The target is uL23, a protein of the bacterial large ribosomal subunit. The site lies where its N-terminal stretch meets the end of a helix, offering hydrophobic side chains, exposed backbone and a few charges.

Target sequence: MRDLFAILRTARITEKATMLREKNQYLFDVDPKATKIDVKKAVEKAFGKKVLKVNLFNVRPKTKWSRMGRPGKTSRIKRAVVQLAPGEKIDIMV

Starting binder, an antibody Fv: VH: QVQLVQSGAEVKKPGSSVKVSCKASGGTRTTYADHWVRQAPGQGLEWIGRILEKFGARNYNQKFKGRATITADKSTSTAYMELSSLRSEDTAVYYCAREMGIDGDGFAYWGQGTLVTVSS VL: QIQLTQSPSSLSASVGDRVTITCSASSSVSDMYWYQQKPGKAPKAWIYYTNKLHSGVPSRFSGSGSGTDYTLTISSLQPEDFATYYCQQEDNYPYTFGGGTKVEIK

Structure prediction before any mutation:
């Protein structure tokens, strides 16, 4: 695995993300092509924390059709919920 | 082309702390990690820890856990390493080194080194 | 923690000799990195991803290996190759370096 950095795009710090952190779960925007294995490796390498489970899901982009000139930019957003081992925590800075 | 310039040499007493700075110039358009490595006189290289520019993630060698603190100030393009509870065994040249990407091309850029001498 | 053992710890060779430095890891690693350090100076990145030369590194240098056994080879030793060479792994925290191999010209 060469460029693990490209897999993790953004750490979410929303209210929902904060509630997940109370369950030792962390929410990231990831590369749309990333697999669960890719995300697990990327998080473990970036933060040095043991990952127990990764769940991936897609997020519907903006629903307003008022944007003209759809230049082929489907705002595809893949997110990951990352469950850490008990006692592991990540300090998220954005 | 990144250049790393470190703060000057320091002489410290046992039990005190030292904070070494590493200022980057040349700019960068990609993510990077700033590592700290030390070398005791006549000895090899020892990794202390690093800070990842993205997310601010920090990782430390367990040997220094509790004594080493790595931080960065993006507004000044400066990374810092603070080592507390100094002992004579901490006498070494301290280097900052930059790695482009998380698992990139190794430590491609190095500062000039900062000699920290711990003696009574 | 992955321990890296370099061999030999030092060597003396003549200009033109083929020199091989080994680095043995205590457990399997994906790649090995190498640094050259001259006395009084910071280390320089030399080889990354086991066999890729950093910019400015002469083509007489090469790297190879896999798993636990890695080598740095100088095909024809030159006077400017006098230095200490360190291997390094980035597979597991903490990152670790080998003990170094000091290369001296006879």
């Amino acid at each position: 695995m060469r460029d693990l950095f490209a897999i993790l795009r953004t750490a979410r710090i929303t209210e929902k993300a904060t509630m997940l952190r109370e369950k030792n779960q962390y929410l990231f925007d990831v590369d749309p092509k990333a697999t669960k294995i890719d995300v697990k490796k990327a998080v473990e390498k970036a933060f040095g924390k043991k990952v127990l489970k990764v769940n991936l899901f897609n997020v519907r982009p903006k629903t307003k059709w008022s944007r003209m000139g759809r230049p082929g930019k489907t705002s595809r957003i893949k997110r990951a919920v990352v469950q850490l081992a008990p006692g592991e925590k990540i300090d998220i800075m954005v | 082309q990144v250049q790393l310039v470190q703060s000057g040499a320091e002489v410290k007493k046992p039990g005190s702390s030292v904070k070494v700075s590493c200022k980057a110039s040349g700019g960068t358009r990609t993510t990077y990690a700033d590592h700290w490595v030390r070398q005791a006189p006549g000895q090899g290289l020892e990794w202390i820890g690093r800070i990842l520019e993205k997310f601010g993630a920090r990782n430390y060698n367990q040997k220094f856990k509790g004594r080493a603190t790595i931080t960065a100030d993006k507004s000044t393009s400066t990374a810092y390493m603070e080592l507390s509870s100094l002992r004579s065994e901490d006498t070494a040249v301290y280097y900052c080194a930059r790695e482009m990407g998380i698992d990139g091309d190794g430590f491609a850029y190095w500062g000039q080194g900062t000699l920290v001498t711990v003696s009574s | 923690q992955i321990q890296l053992t370099q061999s030999p710890s030092s060597l003396s060779a003549s200009v033109g000799d083929r020199v091989t430095i080994t680095c043995s890891a205590s457990s399997s690693v994906s790649d090995m990195y190498w640094y050259q350090q001259k006395p009084g100076k910071a280390p320089k990145a030399w080889i990354y991803y086991t066999n890729k030369l950093h910019s400015g590194v002469p083509s007489r240098f090469s790297g190879s290996g896999s798993g636990t056994d890695y080598t740095l080879t100088i095909s024809s030793l030159q006077p400017e190759d006098f230095a200490t060479y360190y291997c390094q792994q980035e597979d597991n925290y903490p990152y670790t370096f080998g003990g170094g191999t000091k290369v001296e010209i006879k």

Binder residues carry H: or L: for the heavy or light chain and are numbered sequentially along each; target residues have no prefix. All structures and binding outcomes here are computer predictions, not measurements.

At the start, CDR-H2 supplies most contacts, covering L8 to A11 and K45 to F47, while H:T31 rests on F5 and L:Y93 on G48. Each design is compared with the current lead, initially this binder.

## Design 1

What does H:I102V do in CDR-H3? The predicted effect is neutral, so isoleucine stays. Isoleucine grazes L4 and valine grazes D3. A new salt bridge from H:R58 to D91 brings no evident advantage.

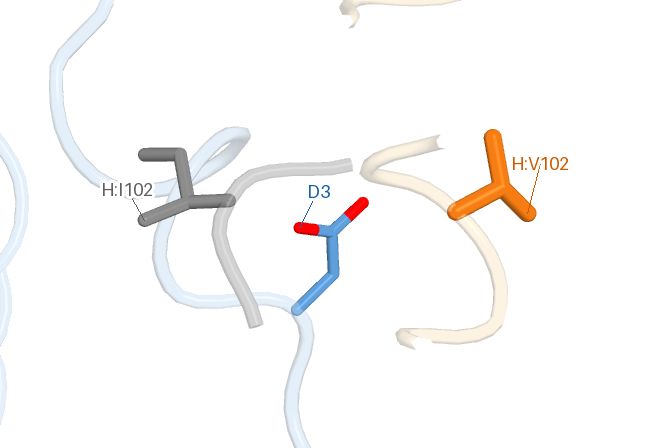
H:I102V near D3, with the old binder overlaid on the new pose, the old side chain gray, the new one orange and the target blue. Dashes in these pictures mark polar contacts in a single prediction; a bond that most other predictions lack is treated as absent in the text.

## Design 2

How does L:D91W fare in CDR-L3? Its predicted effect is negative, and it is dropped. The aspartate has no steady target contact and the variant cannot be placed reliably, so contacts do not explain the loss.

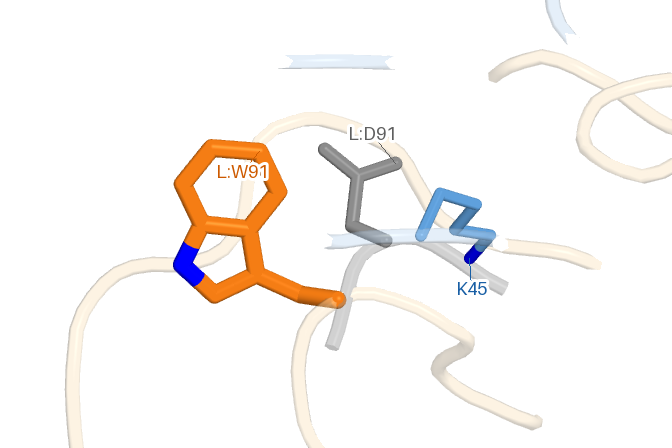
L:D91W with target K45.

## Design 3

What comes of H:L52F/L:Y93L? The predicted effect is strongly positive, making this the current lead. In CDR-H2, phenylalanine keeps leucine's contact with A46 and adds F5, while L:L93 lies against G48 as tyrosine does. H:R29 also gains a salt bridge to D3. Aromatic packing on F5 is a plausible cause, but neither substitution is tested alone.

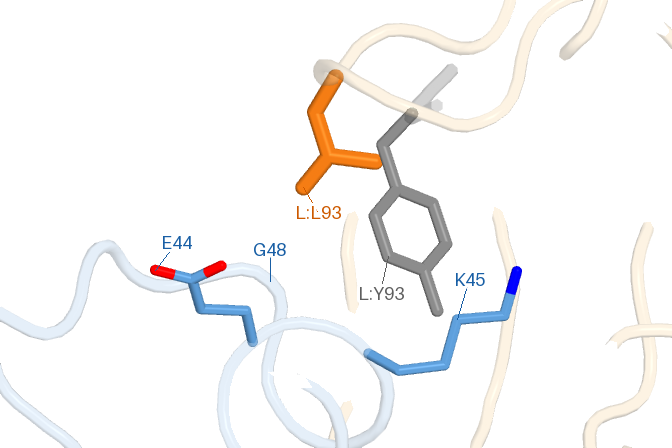
L:Y93L with target E44, K45 and G48.

## Design 4

What happens with H:N59V in CDR-H2? Asparagine stays, as the predicted effect is negative. Valine trades a hydrogen bond to the F47 backbone for packing against F47 and G48, apparently a poor exchange.

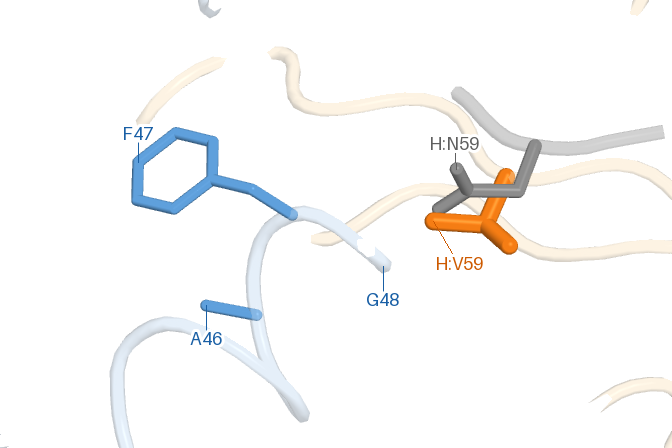
H:N59V with target A46, F47 and G48.

## Design 5

How does H:F55H, in the same loop, compare? The predicted effect is strongly negative, and the lead stands. Phenylalanine nestles against L8, A11 and F47, whereas histidine yields no dependable pose. Its smaller, more polar ring probably suits this hydrophobic patch poorly.

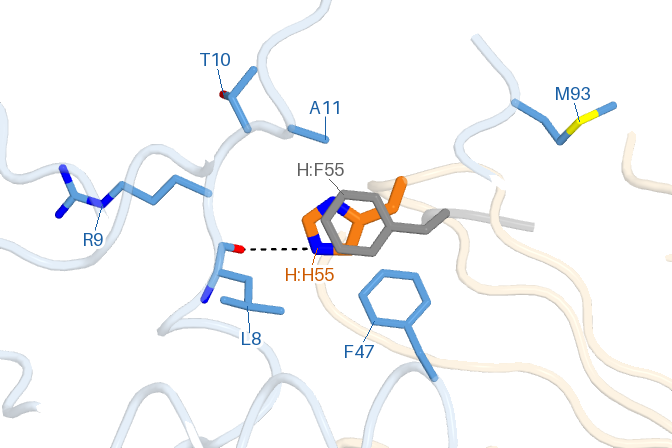
H:F55H with target L8 to A11, F47 and M93.

## Design 6

What if H:I102G removes that side chain altogether? This has a positive predicted effect and becomes the current lead. Isoleucine only brushes R2 and D3, but glycine's backbone hydrogen-bonds to D3, perhaps because the loop can approach more freely. The R2 backbone gains a hydrogen bond with L:Y49 and loses one with H:D103.

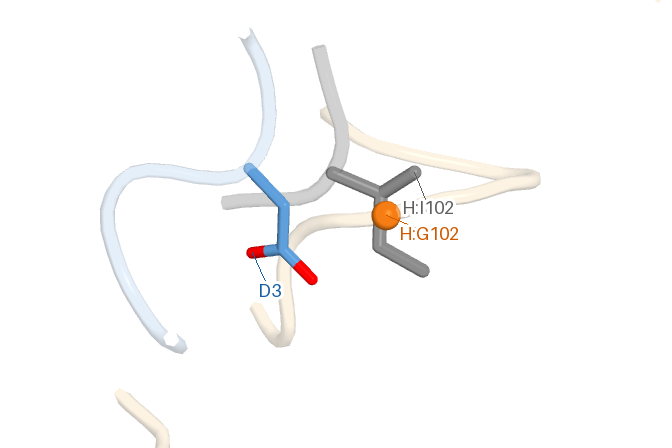
H:I102G with target D3.

## Design 7

What does the pair H:F55Y/L:E90W do? Its predicted effect is strongly negative, and neither substitution is kept. In the lead, H:F55 covers the hydrophobic patch and L:E90, in CDR-L3, forms a salt bridge with K45. The variant has no reliable pose. A buried hydroxyl, the lost charge or tryptophan's bulk could each be responsible.

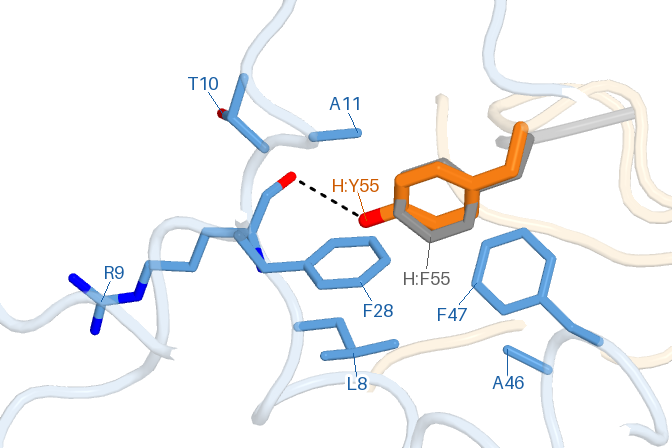
H:F55Y with target L8 to A11, F28, A46 and F47.

## Design 8

What follows from H:F52I? A large negative effect is predicted, so phenylalanine remains. Isoleucine still meets F5 and A46 and adds L4, but the binder shifts, losing the contacts of H:R29 with D3, H:A33 with F5 and H:K54 with the L8 backbone. A branched side chain seems unable to seat the target as the flat ring does.

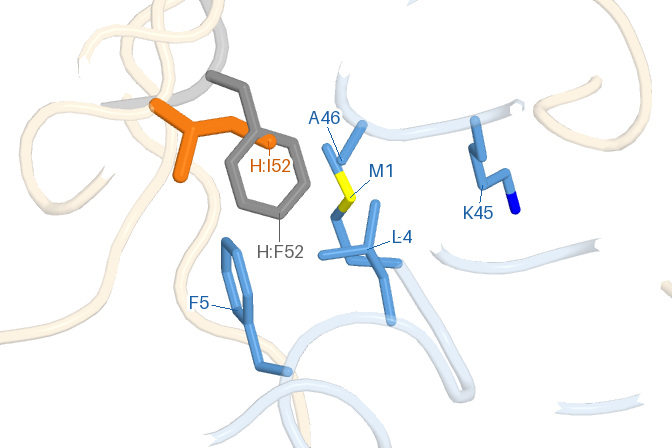
H:F52I with target M1, L4, F5, K45 and A46.

## Design 9

How does CDR-H3 respond to H:G101L? The predicted effect is strongly negative, and glycine stays. Glycine lightly touches D3 and F5, while leucine leaves the pose uncertain. There may be no room for a side chain, or the loop may need glycine's flexibility.

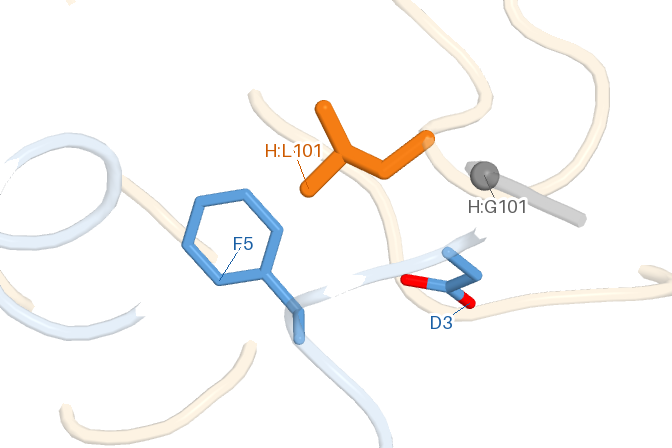
H:G101L with target D3 and F5.

## Design 10

What about H:A57Y in CDR-H2? It is set aside, with a negative predicted effect. Tyrosine keeps alanine's contact with F47 and reaches K49, I90 and D91, while L:Y49 stops packing against R2. The wider footprint may not repay the cost of fitting a large ring among charged residues.

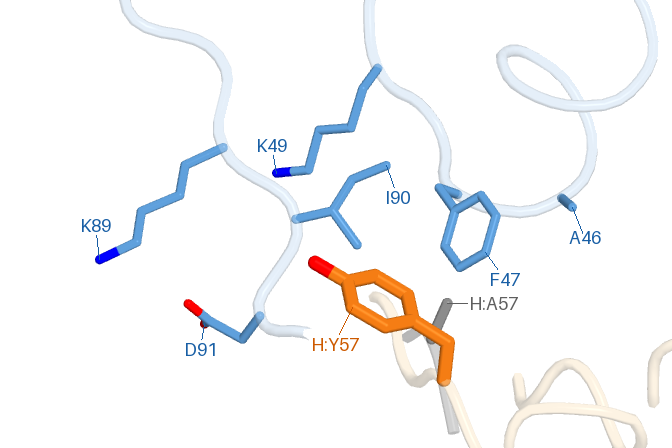
H:A57Y with target A46, F47, K49 and K89 to D91.

## Design 11

Where does H:K54W/H:G102R land? The predicted effect is about neutral, leaving the lead unchanged. Lysine's hydrogen bonds to the L8 and R9 backbone give way to tryptophan packing against L4, F5, L8, A11, F28 and F47. Arginine loses glycine's bond to D3 and finds no steady partner. The pose shifts, also breaking the H:R29 salt bridge, so new packing may just offset lost polar contacts.

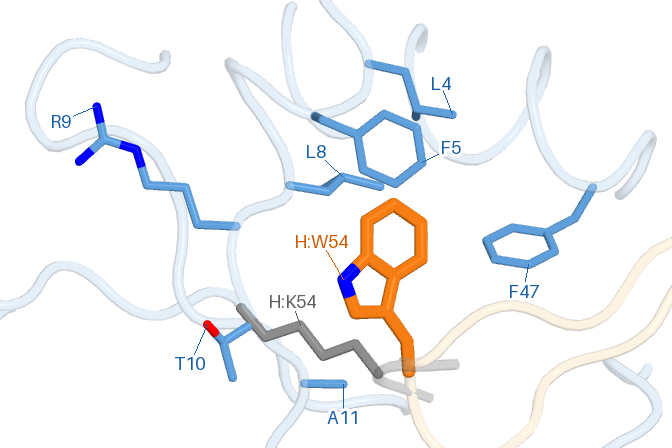
H:K54W with target L4, F5, L8 to A11 and F47, the old binder overlaid on the new pose.

## Design 12

What does H:E99P do in CDR-H3? The effect is predicted to be strongly negative, and glutamate stays. Glutamate lies against F5 and forms a salt bridge with K45. Proline, which gives no trustworthy pose, removes the charge and may distort the loop.

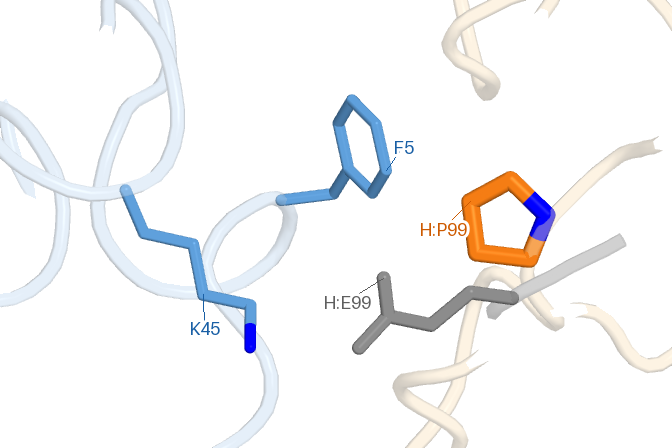
H:E99P with target F5 and K45.

## Design 13

How does L:D31W fare in CDR-L1? Essentially no change is predicted, and it is not carried forward. Aspartate skims R2, whereas tryptophan rests on M1. L:Y49 also gains M1 but loses its hold on R2, so the changes may cancel.

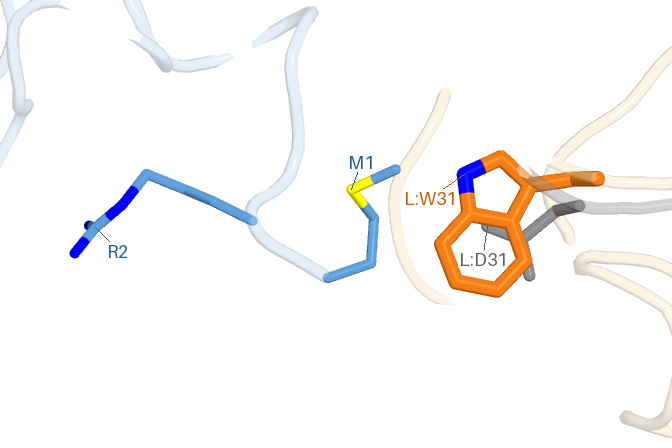
L:D31W with target M1 and R2.

## Design 14

What is the result of H:F52M? Its predicted effect is strongly negative, so the lead holds. Methionine touches F5 and A46 as phenylalanine does, yet the pose moves. F5 passes from H:T31 and H:A33 to H:T30 and H:Y32, and H:R29 loses D3. As with isoleucine, hydrophobicity without the ring's shape appears insufficient.

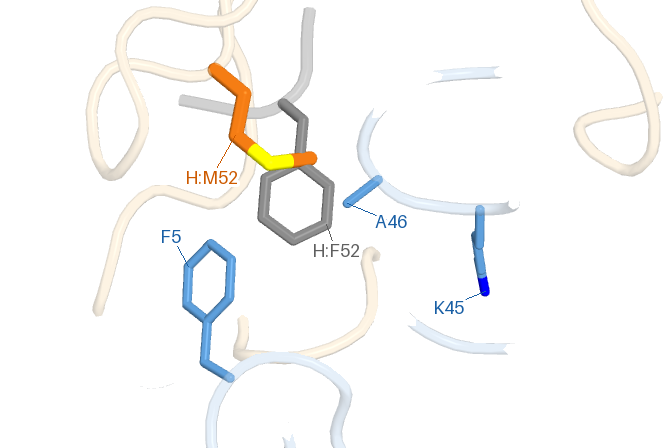
H:F52M with target F5, K45 and A46.

## Design 15

What happens with L:Y49R in CDR-L2? The predicted effect is positive, and this becomes the current lead. Tyrosine lies against R2 and hydrogen-bonds to its backbone; arginine instead packs against M1. These contacts do not readily explain the gain.

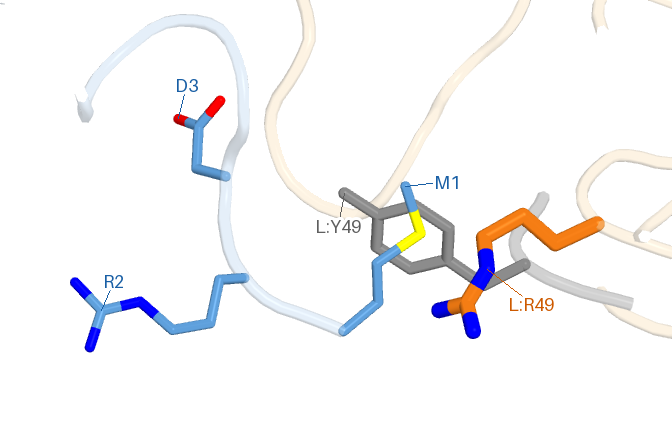
L:Y49R with target M1, R2 and D3.

## Design 16

How does H:F55V compare? With a strongly negative predicted effect, it is discarded. Valine keeps F47 but exchanges L8 and A11 for T10 and F28. The binder shifts, and H:R29 loses D3, H:R50 the K45 backbone and H:F52 its contact with A46. Valine is probably too small to fill the patch in the lead's orientation.

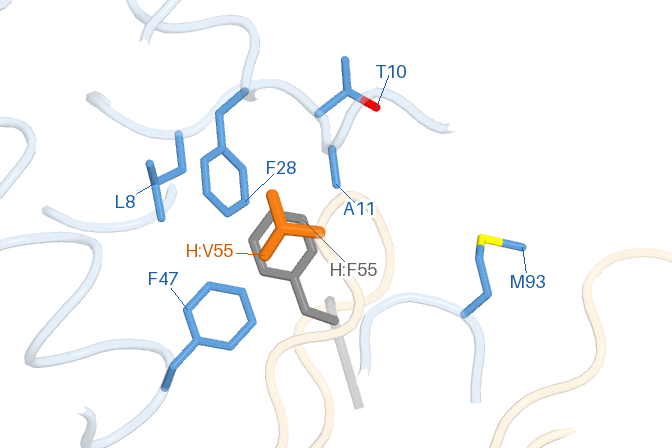
H:F55V with target L8, T10, A11, F28, F47 and M93.

## Design 17

What comes of H:E99H? The predicted effect is strongly negative, and glutamate is retained. Histidine keeps the F5 contact but loses the K45 salt bridge, and a new backbone hydrogen bond from L:E90 to K45 does not compensate. Together with the proline result, this suggests that the negative charge matters.

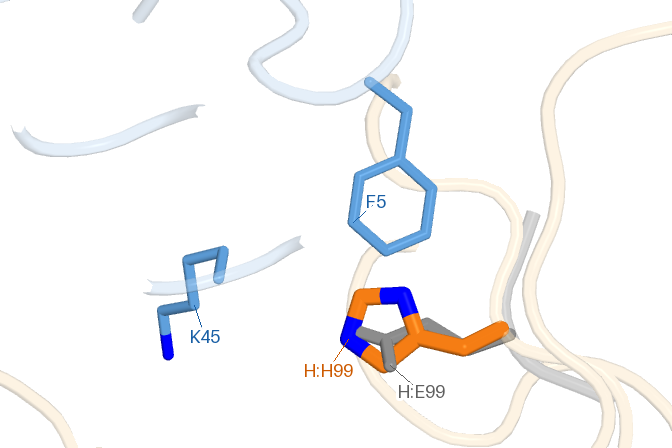
H:E99H with target F5 and K45.

## The overall picture

Which design ranks best? It carries H:L52F/H:I102G/L:Y49R/L:Y93L, with a confidently modelled interface and predicted binding far better than at the start.

Final sequence: VH: QVQLVQSGAEVKKPGSSVKVSCKASGGTRTTYADHWVRQAPGQGLEWIGRIFEKFGARNYNQKFKGRATITADKSTSTAYMELSSLRSEDTAVYYCAREMGGDGDGFAYWGQGTLVTVSS VL: QIQLTQSPSSLSASVGDRVTITCSASSSVSDMYWYQQKPGKAPKAWIYRTNKLHSGVPSRFSGSGSGTDYTLTISSLQPEDFATYYCQQEDNLPYTFGGGTKVEIK

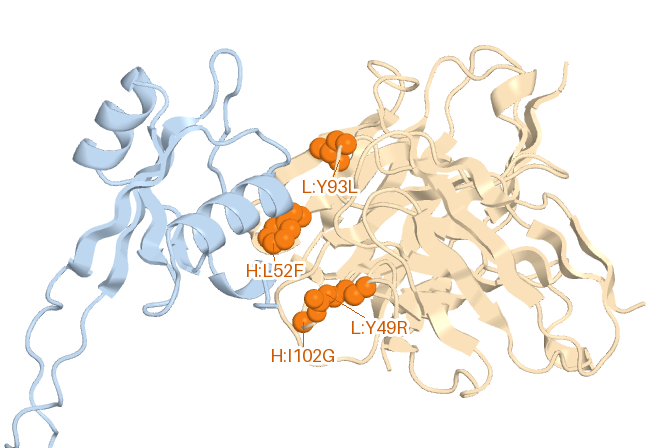
The final complex, with the target pale blue, the binder pale orange and side chains that differ from the start as orange spheres.

What does this target want from a binder? The predictions favor two phenylalanines in CDR-H2: H:F52 against F5 and A46, and H:F55 against L8, A11 and F47. Small residues complete the packing, with H:T31 and H:A33 on F5 and H:A57 on F47.

Around this core, they favor matched charges, with H:E99 and L:E90 at K45 and H:R29 at D3, and hydrogen bonds to the target backbone from H:R50, H:K54 and H:N59. H:G101 and H:G102 suit the stretch near D3, while L:R49 meets M1 and L:L93 meets G48.

The predictions argue against replacing either phenylalanine, removing the charge of H:E99 or the hydrogen bond of H:N59, and putting bulky residues in place of H:A57, H:G101 or L:D91. Extra contacts alone do not ensure better predicted binding, and no design that shifts the pose comes out ahead.